# Mutations at the interface between a minibinder and an Hpt domain-containing protein

## The sequences and the site

The target is an Hpt domain-containing protein from the Bacteroidota/Chlorobiota group, possibly a single domain of it: MTGNHVPGSYKYIDLNRFIHMTGNDDELKSIMLKKYIDTVARWGSDLFVAMERADFEAMRRVLHQMKPHLTMIGSEFLEKMITELHQLCHAGASEMAEIRRITTDFRDLVPDMTRELENEYEKTNG

The starting design is a 63-residue minibinder: DDKIVEVKEKKVGGTYTFTVTIRDADDSPSDADVYTFTAYESDFPEDDIYDLADDYVDMLLDN

Co-folded model of the target and the binder:
Amino acid sequence: MTGNHVPGSYKYIDLNRFIHMTGNDDELKSIMLKKYIDTVARWGSDLFVAMERADFEAMRRVLHQMKPHLTMIGSEFLEKMITELHQLCHAGASEMAEIRRITTDFRDLVPDMTRELENEYEKTNG
Amino acid sequence: DDKIVEVKEKKVGGTYTFTVTIRDADDSPSDADVYTFTAYESDFPEDDIYDLADDYVDMLLDN
Repeated sequence: MTGNHVPGSYKYIDLNRFIHMTGNDDELKSIMLKKYIDTVARWGSDLFVAMERADFEAMRRVLHQMKPHLTMIGSEFLEKMITELHQLCHAGASEMAEIRRITTDFRDLVPDMTRELENEYEKTNG
Repeated sequence: DDKIVEVKEKKVGGTYTFTVTIRDADDSPSDADVYTFTAYESDFPEDDIYDLADDYVDMLLDN
């Protein structure tokens, strides 16, 4: 979706803290938004590959790396999803059905996250 | 590879300000790119702030 959004209207990202953090530096903001577009896709792929291998330690490492970034750019919905997945991966195989469901859900929403980040990137570059 | 990076941290109360200076090793210091970003203790634990800052430096270097 391009152009006409209400501030705070994104479904998957929430950039209020990110904007505050970058201090209206459009160059820094642009660099980070472009990096985040690639990064969220990598998270989705890495989590899904690790889940298919039942490699819960690898999943936890990815989820740990994601956590502070989702504080900066993620909606409350997304933060809760990733927090729940992180806790489930600590339990491991006994929770595999739920781990698979949430990991698949995250992968499936990556295109929507990317679209939202791209929209904000376009606004920054004008 | 051929980058020179300096990171300065300034903490005032619950506010962490990071200043990252990046230049090619063969550039003069006056040609460095300078980026500043601020993280707030109220938003996340201190360890998360340093993890985020490290990742931001890496993302800037890979730009």

The site is largely helical. Target M21, L28, I31, M32, Y36, P68 and M72 supply a mostly nonpolar surface, accompanied by the polar side chains of R17, H20, K35 and H69. The binder meets it with its third strand, its helix and the adjoining loops.

All structures and changes in binding described here are computed, and none has been checked by experiment. Each design is made from, and compared with, the best one so far, called the parent.

## Strand and helix on the nonpolar surface

Design 1 combines F37→W and L52→R. In the parent, F37 on the binder's strand rests against target M21 and L28, while L52 on its helix contacts target M21, P68, H69 and M72. The design is predicted to bind far worse. No reliable bound arrangement emerges. Extra bulk at 37 or a charge at 52 could each disturb nonpolar packing, but the pair does not separate the two.

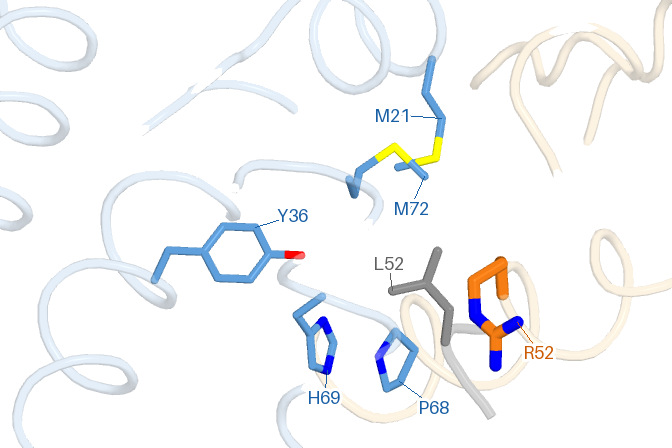
Binder L52→R near target M21, Y36, P68, H69 and M72, with the old side chain gray, the new one orange and target residues blue. In every panel, a dashed line is a polar contact in that particular model; some don't hold up in repeat predictions, and the text doesn't count them.

Design 2 changes the same two binder residues, both in contact with target M21, through F37→V and L52→M. It underperforms in silico by a wide margin. V37 keeps target M21 but loses L28, and M52 keeps target M21 and M72 but loses P68 and H69. Both replacements are nonpolar, which suggests that shape matters as well as hydrophobicity.

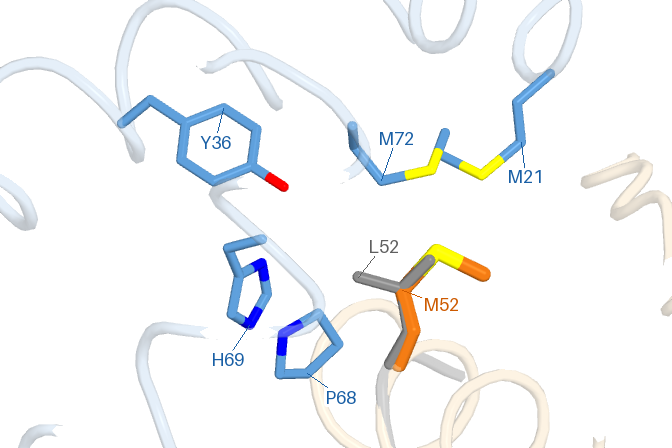
Binder L52→M with target M21, Y36, P68, H69 and M72.

Design 3 carries M59→R and N63→Y near the binder's C terminus. M59 lies against target M32, K35 and Y36, and N63 against target I31. Together the mutations are expected to hurt considerably. R59 loses target Y36 and hydrogen-bonds to target T39, while Y63 touches target I31 and K35. Placing a positive charge beside K35 may outweigh the new contacts, although neither mutation is tested alone.

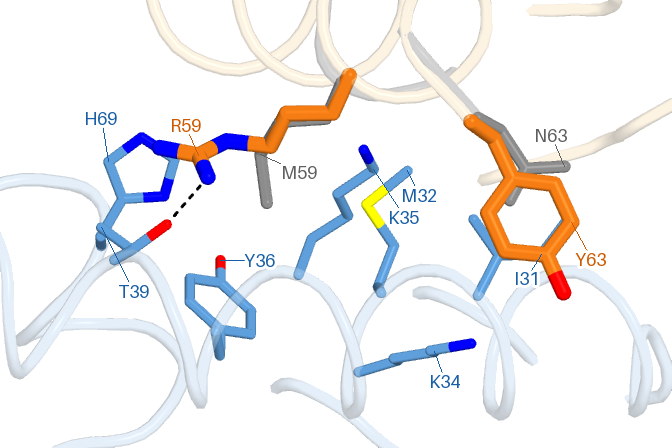
Binder M59→R and N63→Y among target residues including I31, M32, K35, Y36 and T39.

Design 4 makes the single mutation F37→E, replacing the ring that contacts target M21 and L28. It is predicted to impair binding severely, and the binder can no longer be placed with confidence. A carboxylate is costly to remove from water, and these nonpolar neighbors probably offer it nothing in return.

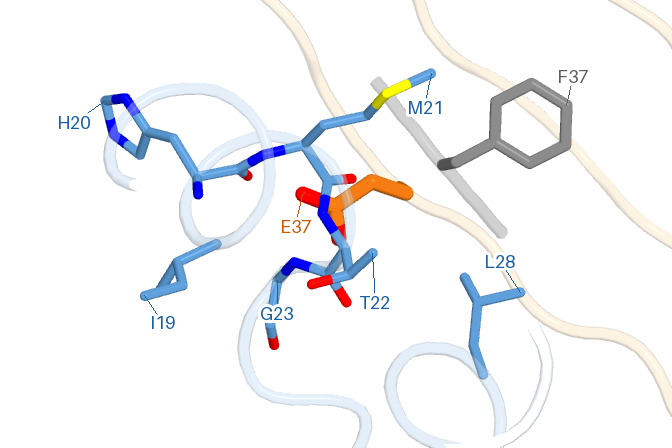
Binder F37→E, overlaid on the parent's pose, with target residues I19 through G23 and L28.

Design 5 pairs F44→Y with N63→F. Both are binder loop positions, with F44 touching target T71 and M72, and N63 touching target I31. This design is predicted to bind much more weakly. Y44 gains hydrogen bonds to the backbone of target P68 and M72, and F63 reaches target K34 as well as I31. Elsewhere, binder L52 loses target M72 and binder L60 loses target L28. The new contacts may come at the expense of helix packing, but the responsible mutation cannot be identified.

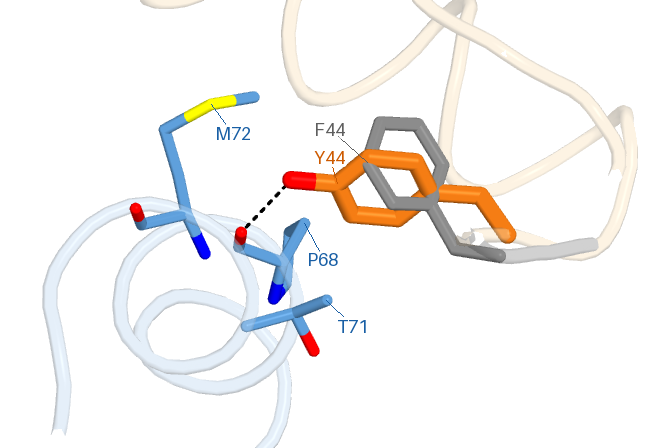
Binder F44→Y beside target P68, T71 and M72.

Design 6 isolates F37→V, shortening the side chain that spans target M21 and L28. It is predicted to bind worse. Valine reaches only M21, and a new contact between binder F44 and target P68 does not make up the difference. The smaller side chain probably covers this surface less well. The penalty is milder than in design 2, implying that L52→M adds a cost there.

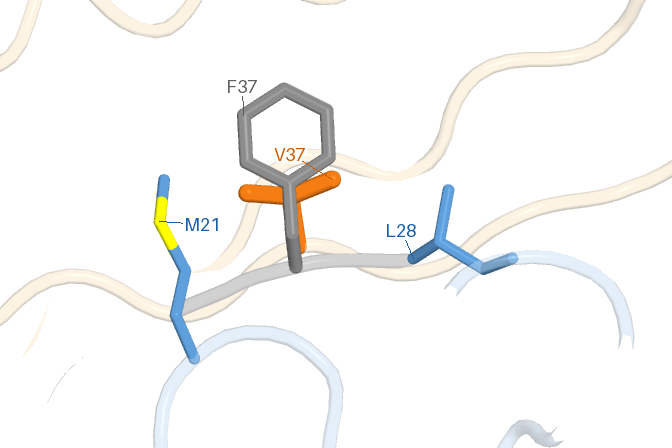
Binder F37→V with target M21 and L28.

Design 7 introduces L52→S where leucine sits among target M21, P68, H69 and M72. The mutation is expected to hurt greatly, and it yields no dependable model of the complex. Serine is small and polar, so it likely leaves unfilled the space that the branched leucine occupies.

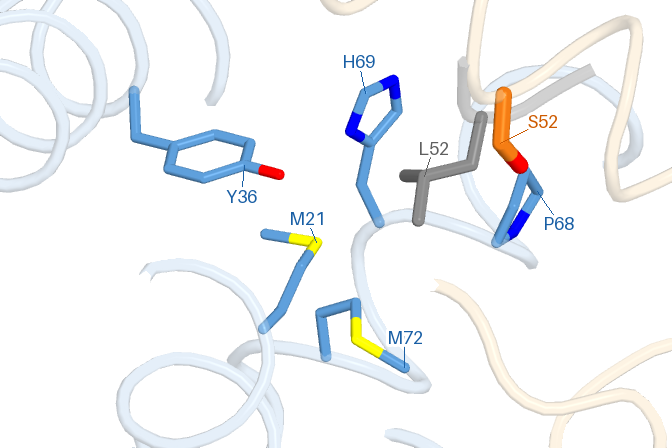
Binder L52→S with target M21, Y36, P68, H69 and M72.

Design 8 makes Y40→F in the binder's strand, where the tyrosine leans on target H20. Predicted binding is essentially unchanged, and the parent is kept. F40 only grazes H20, suggesting that neither the hydroxyl nor close packing on this histidine contributes much.

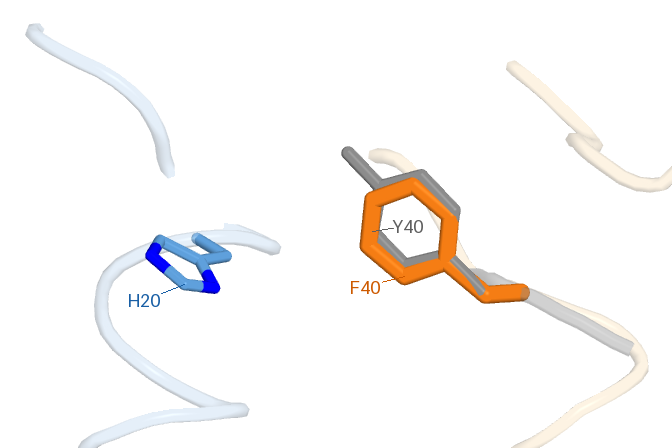
Binder Y40→F next to target H20.

Design 9 combines F37→R, at the contact with target M21 and L28, and L52→Q, at the contact with target M21, P68, H69 and M72. In silico, it underperforms heavily. Its position on the target is uncertain, so no new contacts can be assigned. The result fits a preference for well-fitting nonpolar side chains at both positions.

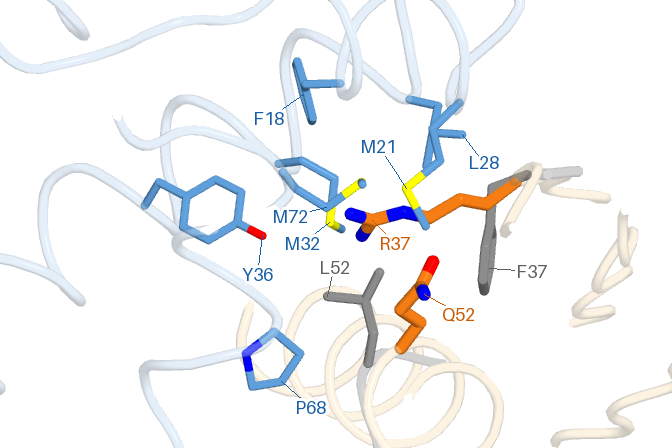
Binder L52→Q and F37→R, overlaid on the parent's pose, with target residues including M21, L28, P68 and M72.

Design 10 places Y56→R in the binder's helix. The tyrosine contacts target M21, M32, Y36 and H69 and forms a hydrogen bond with Y36. The variant is predicted to bind far more weakly and has no trustworthy docked position. Arginine is large, but its flexible, charged side chain is probably a poor substitute for an aromatic ring among these methionines.

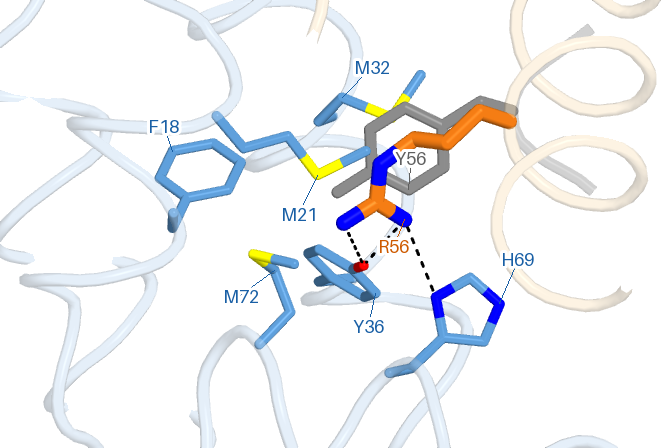
Binder Y56→R with target F18, M21, M32, Y36, H69 and M72.

## The strand backbone at target M21 and its surroundings

Design 11 makes T38→A at a binder residue whose backbone hydrogen-bonds to the backbone of target M21. It performs about as well as the parent in silico and is not carried forward. The hydrogen bond persists, and binder F44 gains contact with target P68. A bond between main chains needs no particular side chain, which likely explains the tolerance.

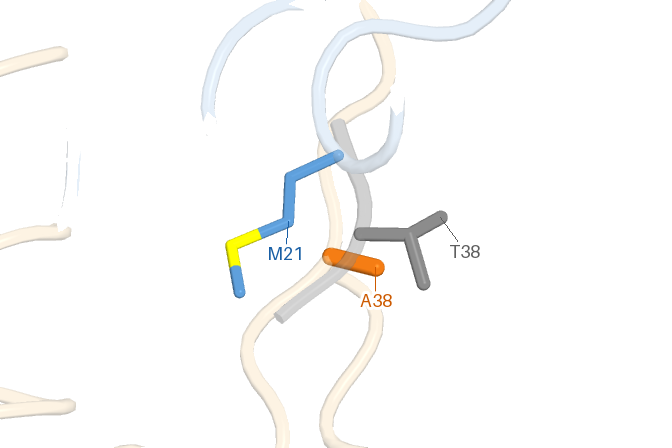
Binder T38→A beside target M21.

Design 12 joins T38→R, at that same backbone contact, with D51→Q in the helix, where the aspartate only brushes target H64. The pair is predicted to improve binding, and this design becomes the parent. R38 retains the backbone bond to target M21. Q51 hydrogen-bonds to the backbone of target Q65 and lies against target P68. Binder F44 also gains P68, while binder L52 loses target M21.

Glutamine is longer than aspartate and can donate a hydrogen bond, so its new contacts are a plausible source of the gain. Both mutations also reduce the binder's net negative charge, however, and neither can be credited alone.

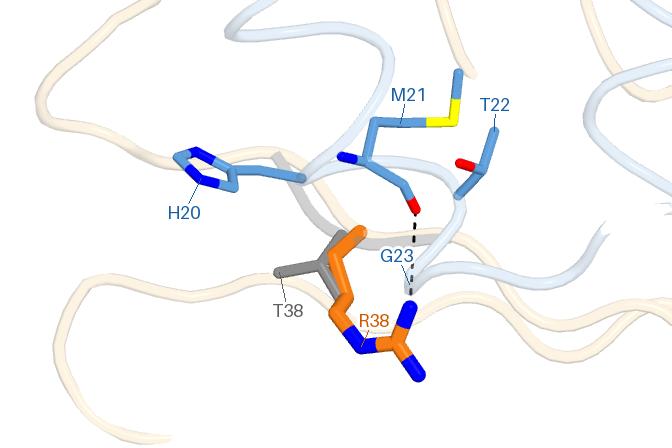
Binder T38→R with target H20, M21, T22 and G23.

Design 13 adds T36→V to the new parent, at a binder strand position with only glancing contacts to target M21, T22 and L28. The mutation is expected neither to help nor to hurt, and it is set aside. Valine makes similarly faint contact with M21 and L28, so exchanging a hydroxyl for a methyl group probably changes little at the interface.

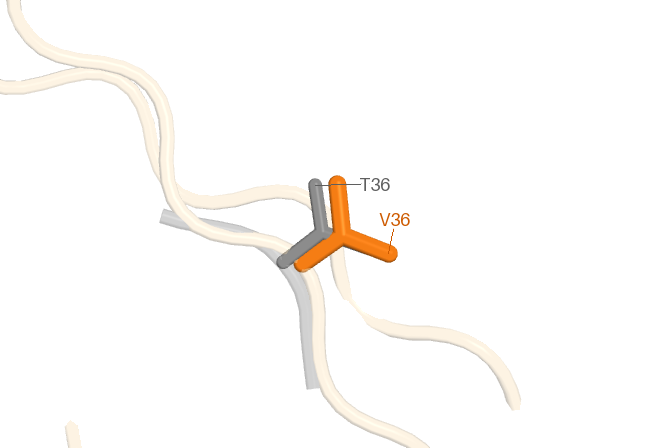
Binder T36→V, with no target residue near enough to be drawn.

Design 14 introduces A39→L in the binder's strand, where alanine has no consistent contact with the target. It is predicted to bind more tightly and becomes the parent, keeping R38 and Q51. L39 just reaches target M21 and M72, while binder M59 and L60 both lose target M32. Leucine may fill spare room near M21 and M72 or support the binder's own fold, but the contacts alone do not explain the gain.

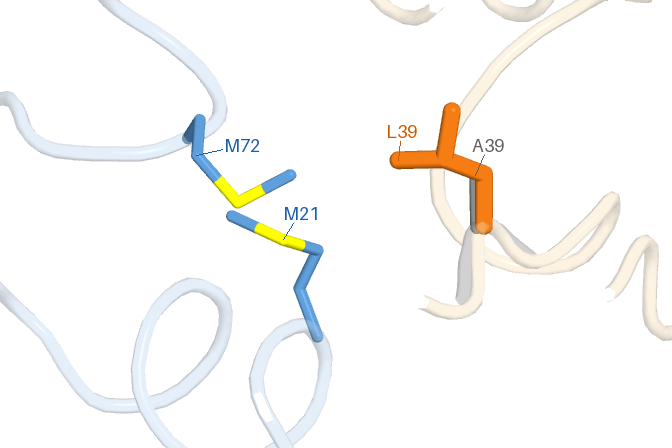
Binder A39→L with target M21 and M72.

## The helix opposite target K35 and Y36

Design 15 makes D62→E. The binder's aspartate rests against target K35 and engages it through both a salt bridge and a backbone hydrogen bond. The design is predicted to bind about equally well, so D62 stays. Glutamate loses the packing contact but keeps both polar interactions, suggesting that the flexible lysine accommodates either length of acid.

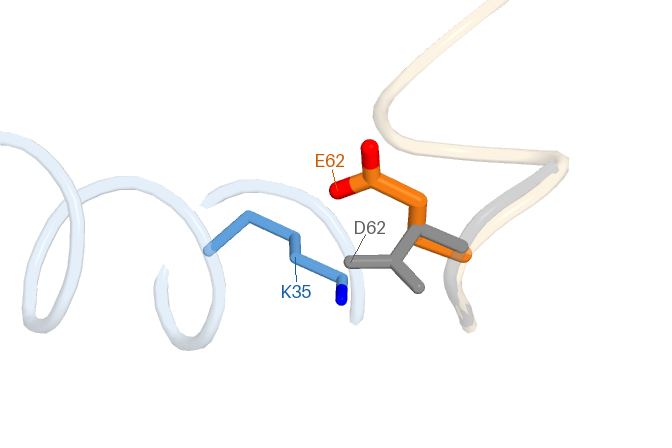
Binder D62→E beside target K35.

Design 16 combines Y56→G, at the contact with target M21, M32, Y36 and H69, and D62→V, at the salt bridge with target K35. These mutations are predicted to impair binding sharply. No credible complex is obtained. Glycine removes the ring and tends to destabilize helices, while valine cannot form a salt bridge. Design 10 makes the loss of Y56 a likely contributor, although the share of each mutation is unknown.

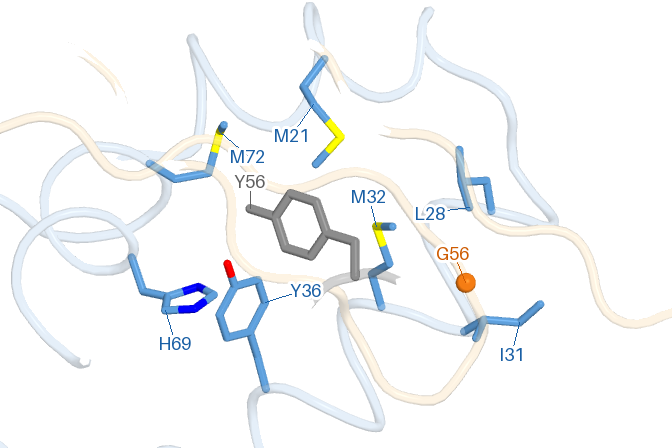
Binder Y56→G, overlaid on the parent's pose, with target residues including M21, M32, Y36 and H69.

## The interface as a whole

The best design overall is design 14, which carries T38→R, A39→L and D51→Q: DDKIVEVKEKKVGGTYTFTVTIRDADDSPSDADVYTFRLYESDFPEDDIYQLADDYVDMLLDN

It is predicted to bind far better than the starting design, and its interface is modelled with confidence.

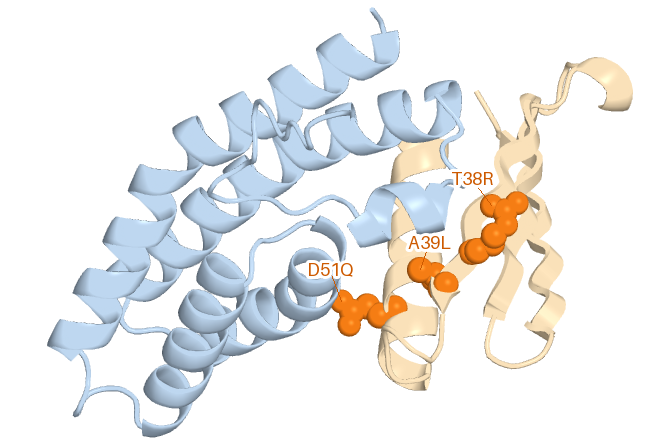
The whole final complex, with the target pale blue, the binder pale orange and the side chains that differ from the start as orange spheres.

The predictions favor a binder that covers the target's methionine-rich surface with closely fitting nonpolar and aromatic side chains. Binder positions 37, 52 and 56 have the clearest support. They call for phenylalanine against target M21, leucine against target P68 and H69, and a tyrosine that spans target M21, M32 and H69 while hydrogen-bonding to target Y36. Every design that alters one of them underperforms in silico, and those placing a charged or small polar residue there lose a defined bound position.

Around this core, the predictions favor leucine at binder position 39 and, as a pair, arginine at 38 with glutamine at 51, which reaches the backbone of target Q65. The best design also retains the strand's backbone bond to target M21 and the salt bridges from binder D43 and D62 to target R17 and K35, respectively. Binder positions 36, 40 and 62 tolerate conservative changes.

Beyond the core, the combinations to avoid are M59→R with N63→Y and F44→Y with N63→F. Both add hydrogen bonds, yet both give up existing helix contacts and are predicted to bind much worse, so a new hydrogen bond alone is a poor guide to a better design against this target.